The target is a restriction endonuclease type IV Mrr domain-containing protein from Planctomycetaceae.

Target sequence: MATEAEYRRRIQTLDREGLLNLWDQIRGRTTGETNWAPGKAFEYLILRAFEIEGADVVWPYSVDVDGDVVEQIDGAIHFDGLSVICESKDYSRAIAIEPIAKLRNQLARRPAATIGSVFVSTTFTVPAITLAAFSAPQTILLWTGEQIGYALTEGNFRDWLRRKYRDAVENGYPSLTNYQNVSDVT

Starting minibinder sequence: SGELTPEEIEERLRQADRLDAFFERIKREMWDAVEEEGSEEAEEFARELEPPFENYFRREIARLRRPQ

The two are predicted to dock like this:
């Protein structure tokens, strides 16, 4: 079985074009043929994409207390004074509230300015999108597979995250007049 | 600004009804997800967020339903 260090070494050989190729494998559900454990290619792709753009990344890690693992974090990203902890889900169906709830709980144990980001290879359910927006004072920013694909193509993950964060700061709780149109909640 | 027309009053009432339906849908779907896929974290999330989520929607629904 590949170790964390082996996955890190593999992903760090990839430039943006290599990540686009891996993204095709993730979408095609074929990463197991090249010895990626379930979900690992996606976790490492997200972090590498930010690393290529100049962000300081922390690869997936565990938090231990007295030898007991109490948290598993899918990585961290630091740039331009922003600090982000990651939750990555590579499922074929829409993601419900559980990863958001997990991440919110992790944020509650961290400095208030810490940003949480959930990255999914597909999409979220409407309740997940809605309730992420109501997680104040925690900041939880959501990324769909469509957004990830565009960001890989454009090479602008940092700009996308900054825009998502800025929107969250400026808007607070979303306007209730927008809830009749679900497309406006993301 | 100004006084609401009958048409504007009717639209506010329809908007209130849509918000009420949306709030009830999200609440129902949230608890369905907790039952189907939930962990203690998901259940705690739902319990912590339901009251402020409900209060936010109820205030706006009441505002839209006021005459004037």

All structures here are models, and every effect on binding is predicted by scoring them rather than measured.

## Mutant 1: Leu19His/Phe45Ile

The binder changes Leu19His/Phe45Ile are computed to be highly unfavorable relative to the starting design, which remains the template, the best design so far. In the template, Leu19 on the first helix touches target Leu176, while Phe45 on the second lies against target Ile97, Ile100, Ala101, Arg104 and Leu131. The mutant cannot be placed reliably on the target. Histidine is more polar than leucine, and β-branched isoleucine is shaped quite differently from a flat ring, so either change could be responsible.

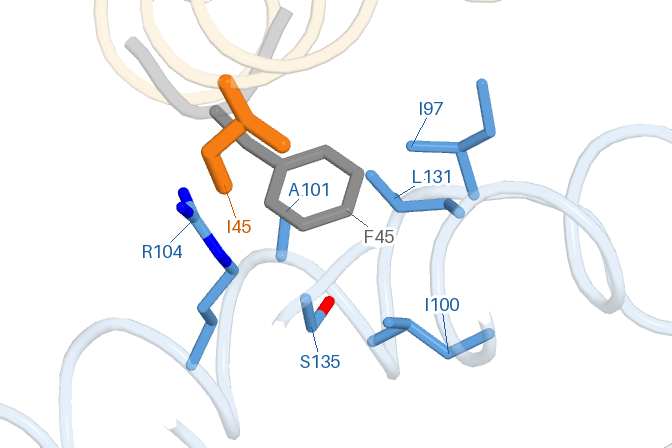
Phe45Ile near target Ile97, Ile100, Ala101, Arg104 and Leu131, with the old side chain in gray, the new one in orange and target residues in blue. Dashes in these pictures mark polar contacts in a single prediction; some don't hold up in repeat predictions, and the text doesn't count them.

## Mutant 2: Glu60Asp

With Glu60Asp, computed binding goes down. Glu60, late in the binder's second helix, rests against target Leu176, and the mutant has no dependable binding geometry. Aspartate keeps the charge but is a methylene shorter and less suited to a helix, so reach or helix stability may matter here.

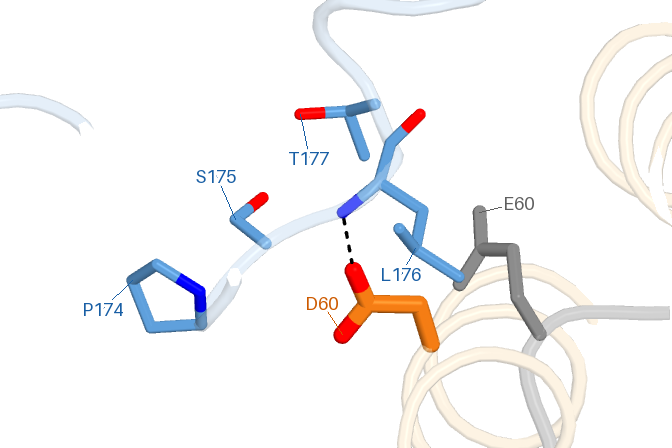
Glu60Asp beside target Pro174, Ser175, Leu176 and Thr177.

## Mutant 3: Phe45Trp

The Phe45Trp mutant is predicted to bind worse. The template's ring sits among aliphatic target side chains and Arg104, whereas the model with tryptophan finds no convincing arrangement. The larger indole may be too bulky for this site.

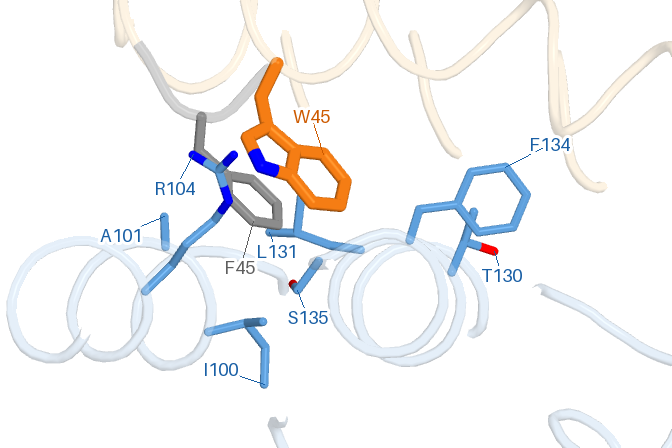
Phe45Trp among target Ile100, Ala101, Arg104, Leu131 and Phe134.

## Mutant 4: Leu19Val/Glu29Ser

Leu19Val/Glu29Ser is inferior by the score. Both changes shorten side chains on the binder's first helix, where Leu19 meets target Leu176 and Glu29 meets target Pro127. The mutant's placement is uncertain. Lost reach and weaker helix formation are plausible at both positions, and their effects cannot be separated.

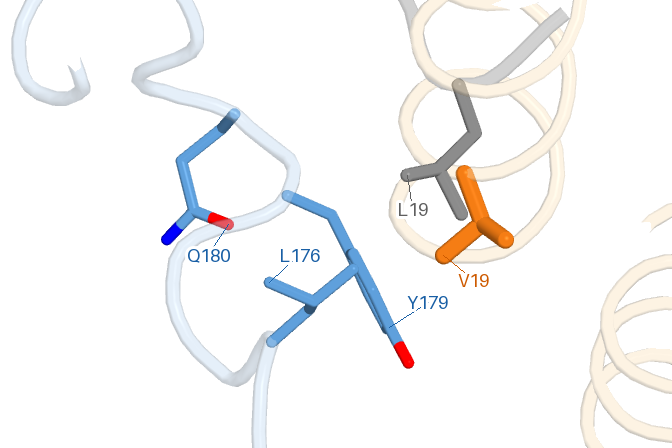
Leu19Val near target Leu176, Tyr179 and Gln180.

## Mutant 5: Phe22Leu

Phe22Leu ranks better and becomes the template. Phe22, on the binder's first helix, contacts target Val126, Thr130 and Tyr179; leucine keeps Tyr179 and trades the others for Gln180. Its neighbors adjust too: binder Ile26 leaves target Pro127 and gains Tyr179, while binder Met30 picks up target Pro127 and Thr130. The smaller hydrophobic residue may let the helix settle differently, which would make the benefit dependent on the surrounding interface.

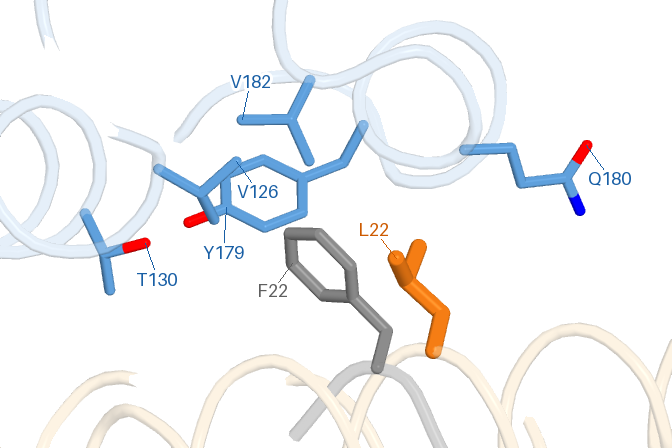
Phe22Leu with target Val126, Thr130, Tyr179 and Gln180.

## Mutant 6: Phe45Leu

Computed binding is essentially unchanged by Phe45Leu, and the change is not kept. Leucine preserves the ring's contacts with target Ala101, Arg104 and Leu131, and reaches Ile100 in place of Ser135. Binder Leu49 takes over target Ser135, while binder Met30 loses target Thr130. An aromatic ring appears unnecessary at position 45.

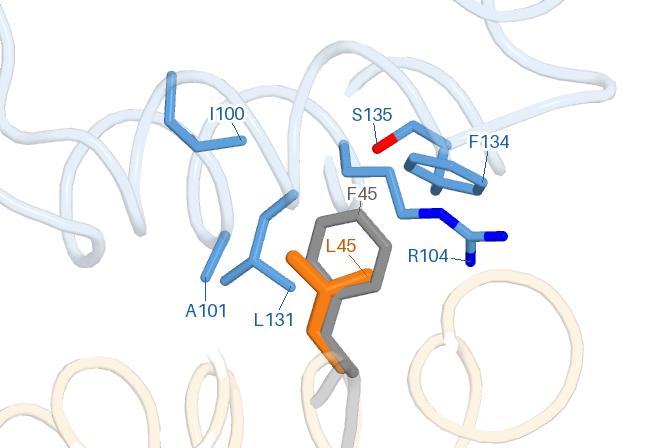
Phe45Leu against target Ile100, Ala101, Arg104, Leu131 and Ser135.

## Mutant 7: Leu19Gln

Leu19Gln is computed to be unfavorable. In the current template, binder Leu19 lies against target Gln180; the glutamine touches target Leu176 instead. A polar amide is probably a poorer partner for that hydrocarbon side chain, and it forms no hydrogen bond with the target in compensation.

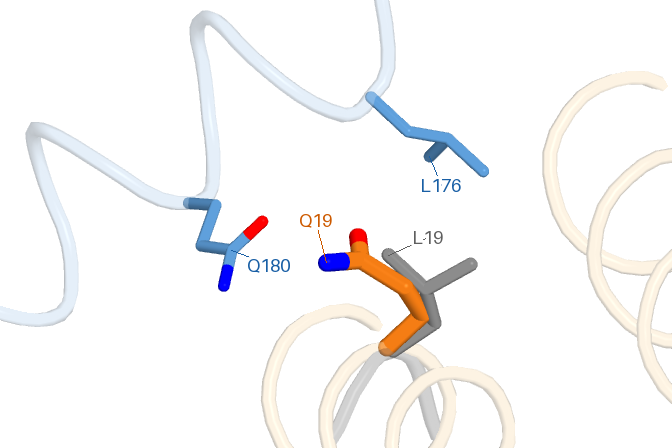
Leu19Gln near target Leu176 and Gln180.

## Mutant 8: Ala33Glu

The Ala33Glu mutant is predicted to bind better and is carried forward. Ala33, late in the binder's first helix, touches only target Ile97. Glutamate extends the contact to target Ala96, Thr125 and Pro127, and forms hydrogen bonds with Thr125 and the backbone of Ile97. A carboxylate is well suited to accepting such bonds from a hydroxyl and a backbone NH. This anchoring seems to outweigh the contacts lost between binder Met30 and target Thr130, and between binder Leu49 and target Leu131.

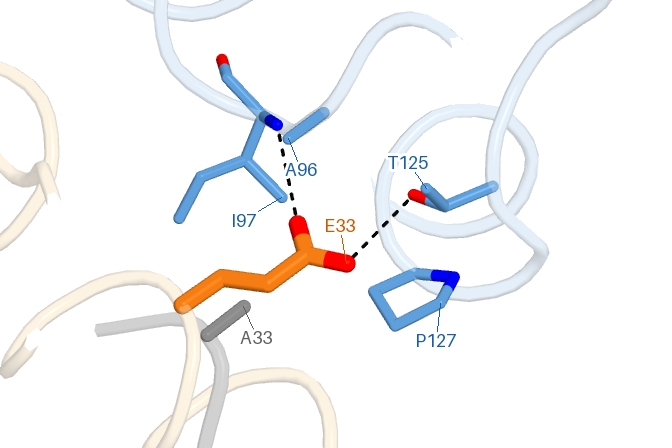
Ala33Glu with target Ala96, Ile97, Thr125 and Pro127.

## Mutant 9: Phe53Tyr

Phe53Tyr ranks worse than the template. Either ring at this position on the binder's second helix contacts target Thr130 and Phe134, and the mutant even restores the Met30 and Leu49 contacts just lost. The contacts therefore do not explain the decline. One possibility is the cost of desolvating a hydroxyl that finds no hydrogen-bond partner on the target.

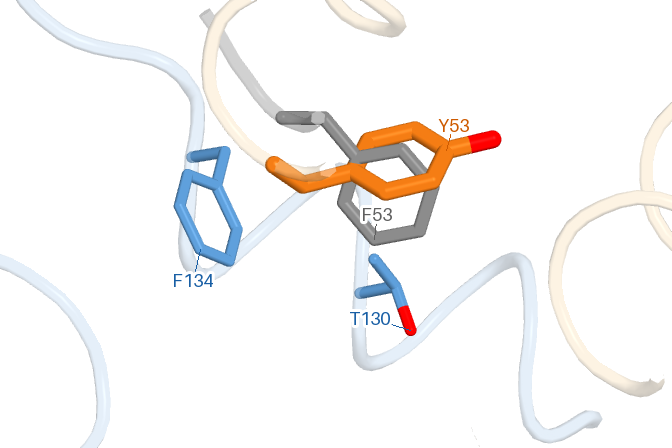
Phe53Tyr beside target Thr130 and Phe134.

## Mutant 10: Tyr56Val

Tyr56Val is computed to be roughly neutral, so the template stays. Tyr56, on the binder's second helix, touches target Phe134, Tyr173 and Leu176 and forms a hydrogen bond with the backbone of Pro174. Valine keeps the nonpolar contacts without that bond, and binder Leu49 gains target Thr130 and Leu131. The hydrogen bond appears dispensable, or else the added packing offsets its loss.

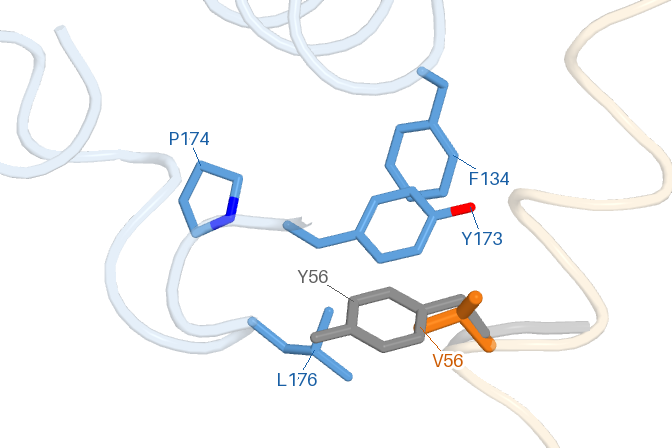
Tyr56Val among target Phe134, Tyr173, Pro174 and Leu176.

## Mutant 11: Glu41Arg

Computed binding goes down sharply with Glu41Arg. Glu41, early in the binder's second helix, only grazes target Ala101 and Asn105, yet the mutant yields no trustworthy complex. Such light contacts hardly explain so large an effect. The charge reversal may, since it puts a long cationic side chain near target Lys102 and Arg104.

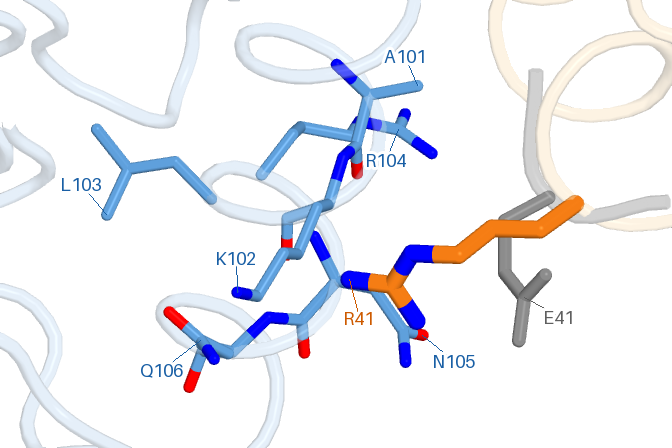
Glu41Arg, overlaid on the template's pose, near target Ala101, Lys102, Arg104 and Asn105.

## Mutant 12: Glu33Val

Glu33Val is far inferior by the score. Valine cannot make the hydrogen bonds that binder Glu33 forms with target Thr125 and the Ile97 backbone, and the mutant's position on the target becomes uncertain. Alanine also lacks these bonds but gives a well-defined complex, so valine's β-branching may add a steric or helical penalty.

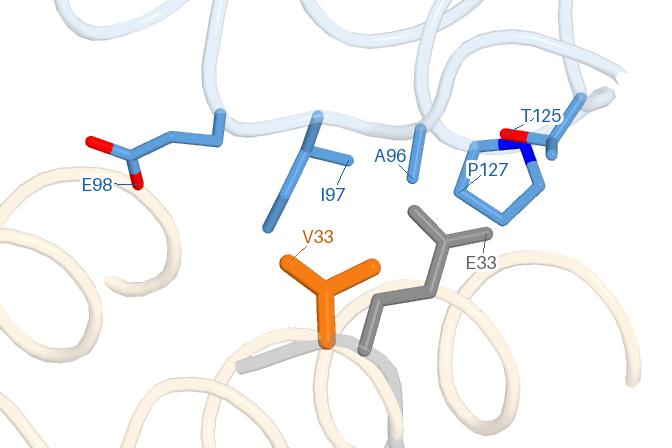
Glu33Val, overlaid on the template's pose, near target Ala96, Ile97, Thr125 and Pro127.

## Mutant 13: Phe45Ser

Phe45Ser is computed to be favorable, giving a new template. Serine gives up the ring's contacts with target Ile100 and Ala101, retains Arg104 and Leu131, and adds a hydrogen bond to Arg104. Meanwhile binder Met30 gains target Ile97 and Thr130, and binder Glu41 settles against target Ala101. The gain may come from the new bond, from closer approach once the ring is gone, or from both.

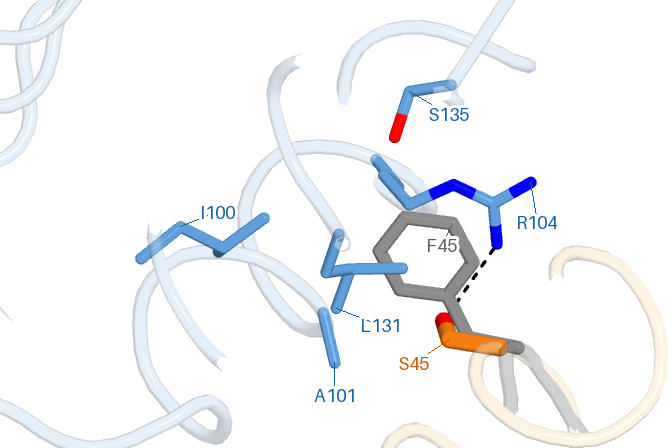
Phe45Ser with target Ile100, Ala101, Arg104 and Leu131.

## Mutant 14: Ser45Leu/Pro52Val

Ser45Leu/Pro52Val is superior by the score, and both changes enter the template. Leucine loses the hydrogen bond to target Arg104 but recovers target Ile100 and Ala101. Farther along the second helix, Pro52 only brushes target Phe134 and Tyr173, whereas valine makes firm contact with Tyr173. Binder Phe53 gains target Leu131, and the contacts Met30 and Glu41 acquired in the serine mutant disappear.

Replacing proline also restores a backbone NH, which may help the helix. Because leucine earlier did no better than phenylalanine at position 45, it is tempting to credit Val52, but neither change is tested alone on this template.

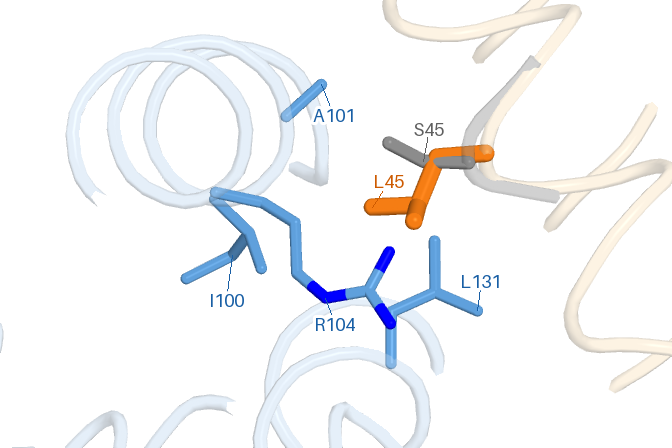
Ser45Leu against target Ile100, Ala101, Arg104 and Leu131.

## Mutant 15: Phe57Asp

The Phe57Asp mutant is predicted to bind much worse. Phe57, on the binder's second helix, lies against target Leu176 and Tyr179, while aspartate makes no lasting contact with the target. The losses spread to the first helix: binder Leu19 leaves target Leu176, and binder Leu22 and Ile26 leave target Tyr179. Binder Val52 gains target Phe134, evidently too little to compensate. The ring probably holds together a hydrophobic cluster spanning both helices, which a short, charged side chain cannot do.

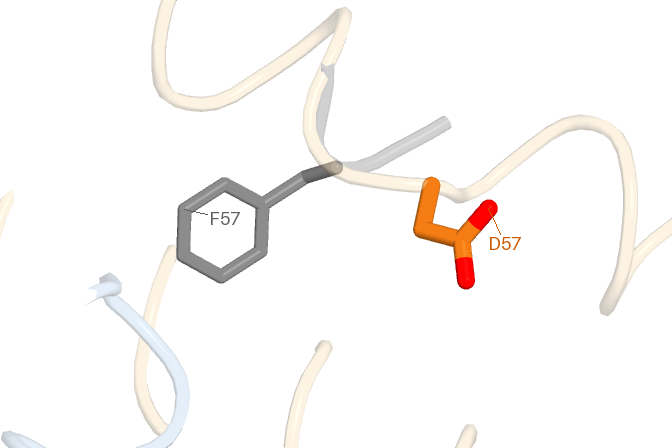
Phe57Asp, with the old binder overlaid on the new pose and no target residue near enough to show.

## Mutant 16: Leu22Phe/Tyr56Val

Leu22Phe/Tyr56Val ranks about level with the template and is not adopted. Binder Phe22 keeps target Tyr179 and exchanges Gln180 for Val126. Binder Val56 again holds target Phe134, Tyr173 and Leu176 without the hydrogen bond to Pro174, and binder Val52 loses target Tyr173. Both changed positions seem to accept nonpolar residues of different sizes, although opposing effects could cancel.

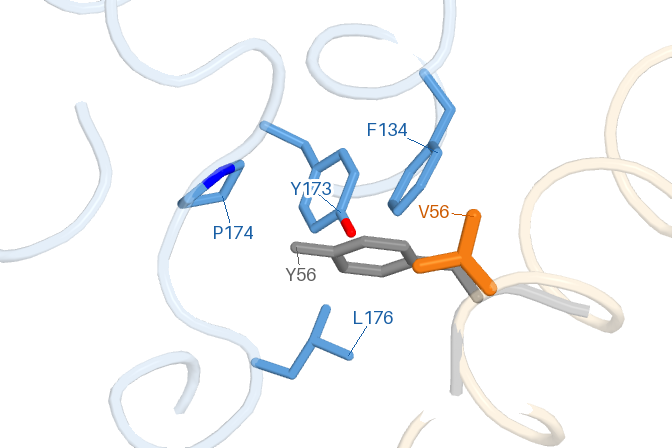
Tyr56Val next to target Phe134, Tyr173, Pro174 and Leu176.

## Mutant 17: Leu22Phe

Leu22Phe alone makes no appreciable difference to computed binding, and leucine is retained. The ring keeps leucine's contacts with target Tyr179 and Gln180 and adds Val126. Leucine's earlier advantage thus seems to depend on context, as it is no longer evident with binder positions 33, 45 and 52 changed.

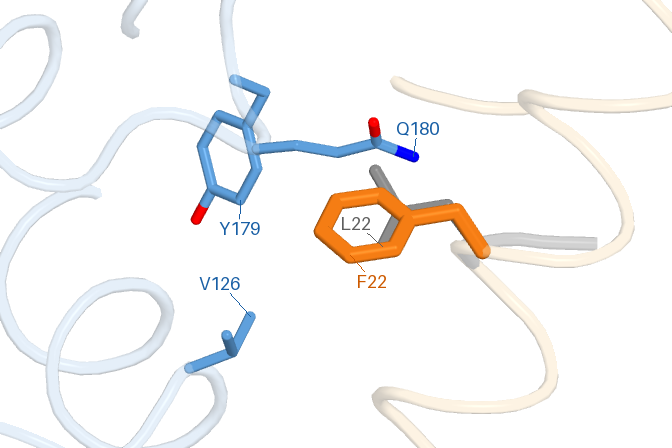
Leu22Phe with target Val126, Tyr179 and Gln180.

## Mutant 18: Leu13Phe/Leu22Lys

Leu13Phe/Leu22Lys ranks far worse. Position 13, on the binder's first helix, has no persistent target contact with either residue. Lys22 loses leucine's hold on target Tyr179 and Gln180 and only skims Leu176. Binder Ile26 also leaves target Tyr179, and binder Val52 and Tyr56 leave target Tyr173. A charge in the hydrophobic cluster is the likelier cause, though an effect of Phe13 on the binder's fold cannot be excluded.

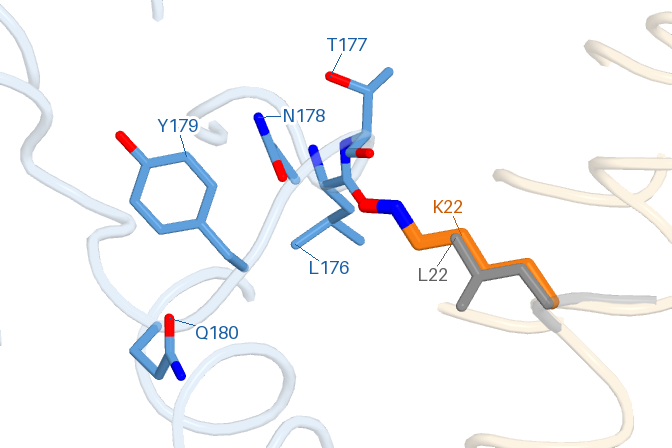
Leu22Lys near target Leu176, Tyr179 and Gln180.

## The resulting design

The best design is mutant 14, which carries Phe22Leu/Ala33Glu/Phe45Leu/Pro52Val relative to the start. It is predicted to bind far better than the starting design, and its interface is modelled with confidence.

Final sequence: SGELTPEEIEERLRQADRLDALFERIKREMWDEVEEEGSEEAEELARELEPVFENYFRREIARLRRPQ

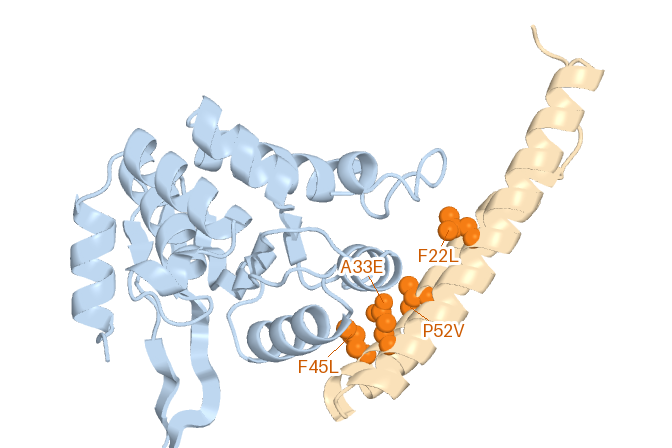
The whole final complex, with the target in pale blue, the binder in pale orange and side chains that differ from the start as orange spheres.

The predictions favor a continuous nonpolar face across both binder helices. Leu19, Leu22, Ile26 and Phe57 cover the target patch around Leu176 and Tyr179, while Met30, Leu49, Val52, Phe53 and Tyr56 cover target Leu131, Phe134 and Tyr173. Position 22 accepts leucine or phenylalanine, and position 56 tyrosine or valine. Position 45 accommodates leucine, phenylalanine or a serine that bonds to target Arg104.

Among polar residues, the predictions favor glutamate at binder position 33, bonded to target Thr125 and the Ile97 backbone, and glutamate at 41 and 60. The model also has a salt bridge from binder Glu48 to target Arg104 and hydrogen bonds from binder Ser39 to target Glu98, though neither is tested by mutation.

The changes to avoid, by these predictions, are added polarity or charge in the nonpolar face (Gln19, Tyr53, Asp57 and probably Lys22), valine at 33, arginine at 41, the bulk of tryptophan at 45 and the shorter aspartate at 60.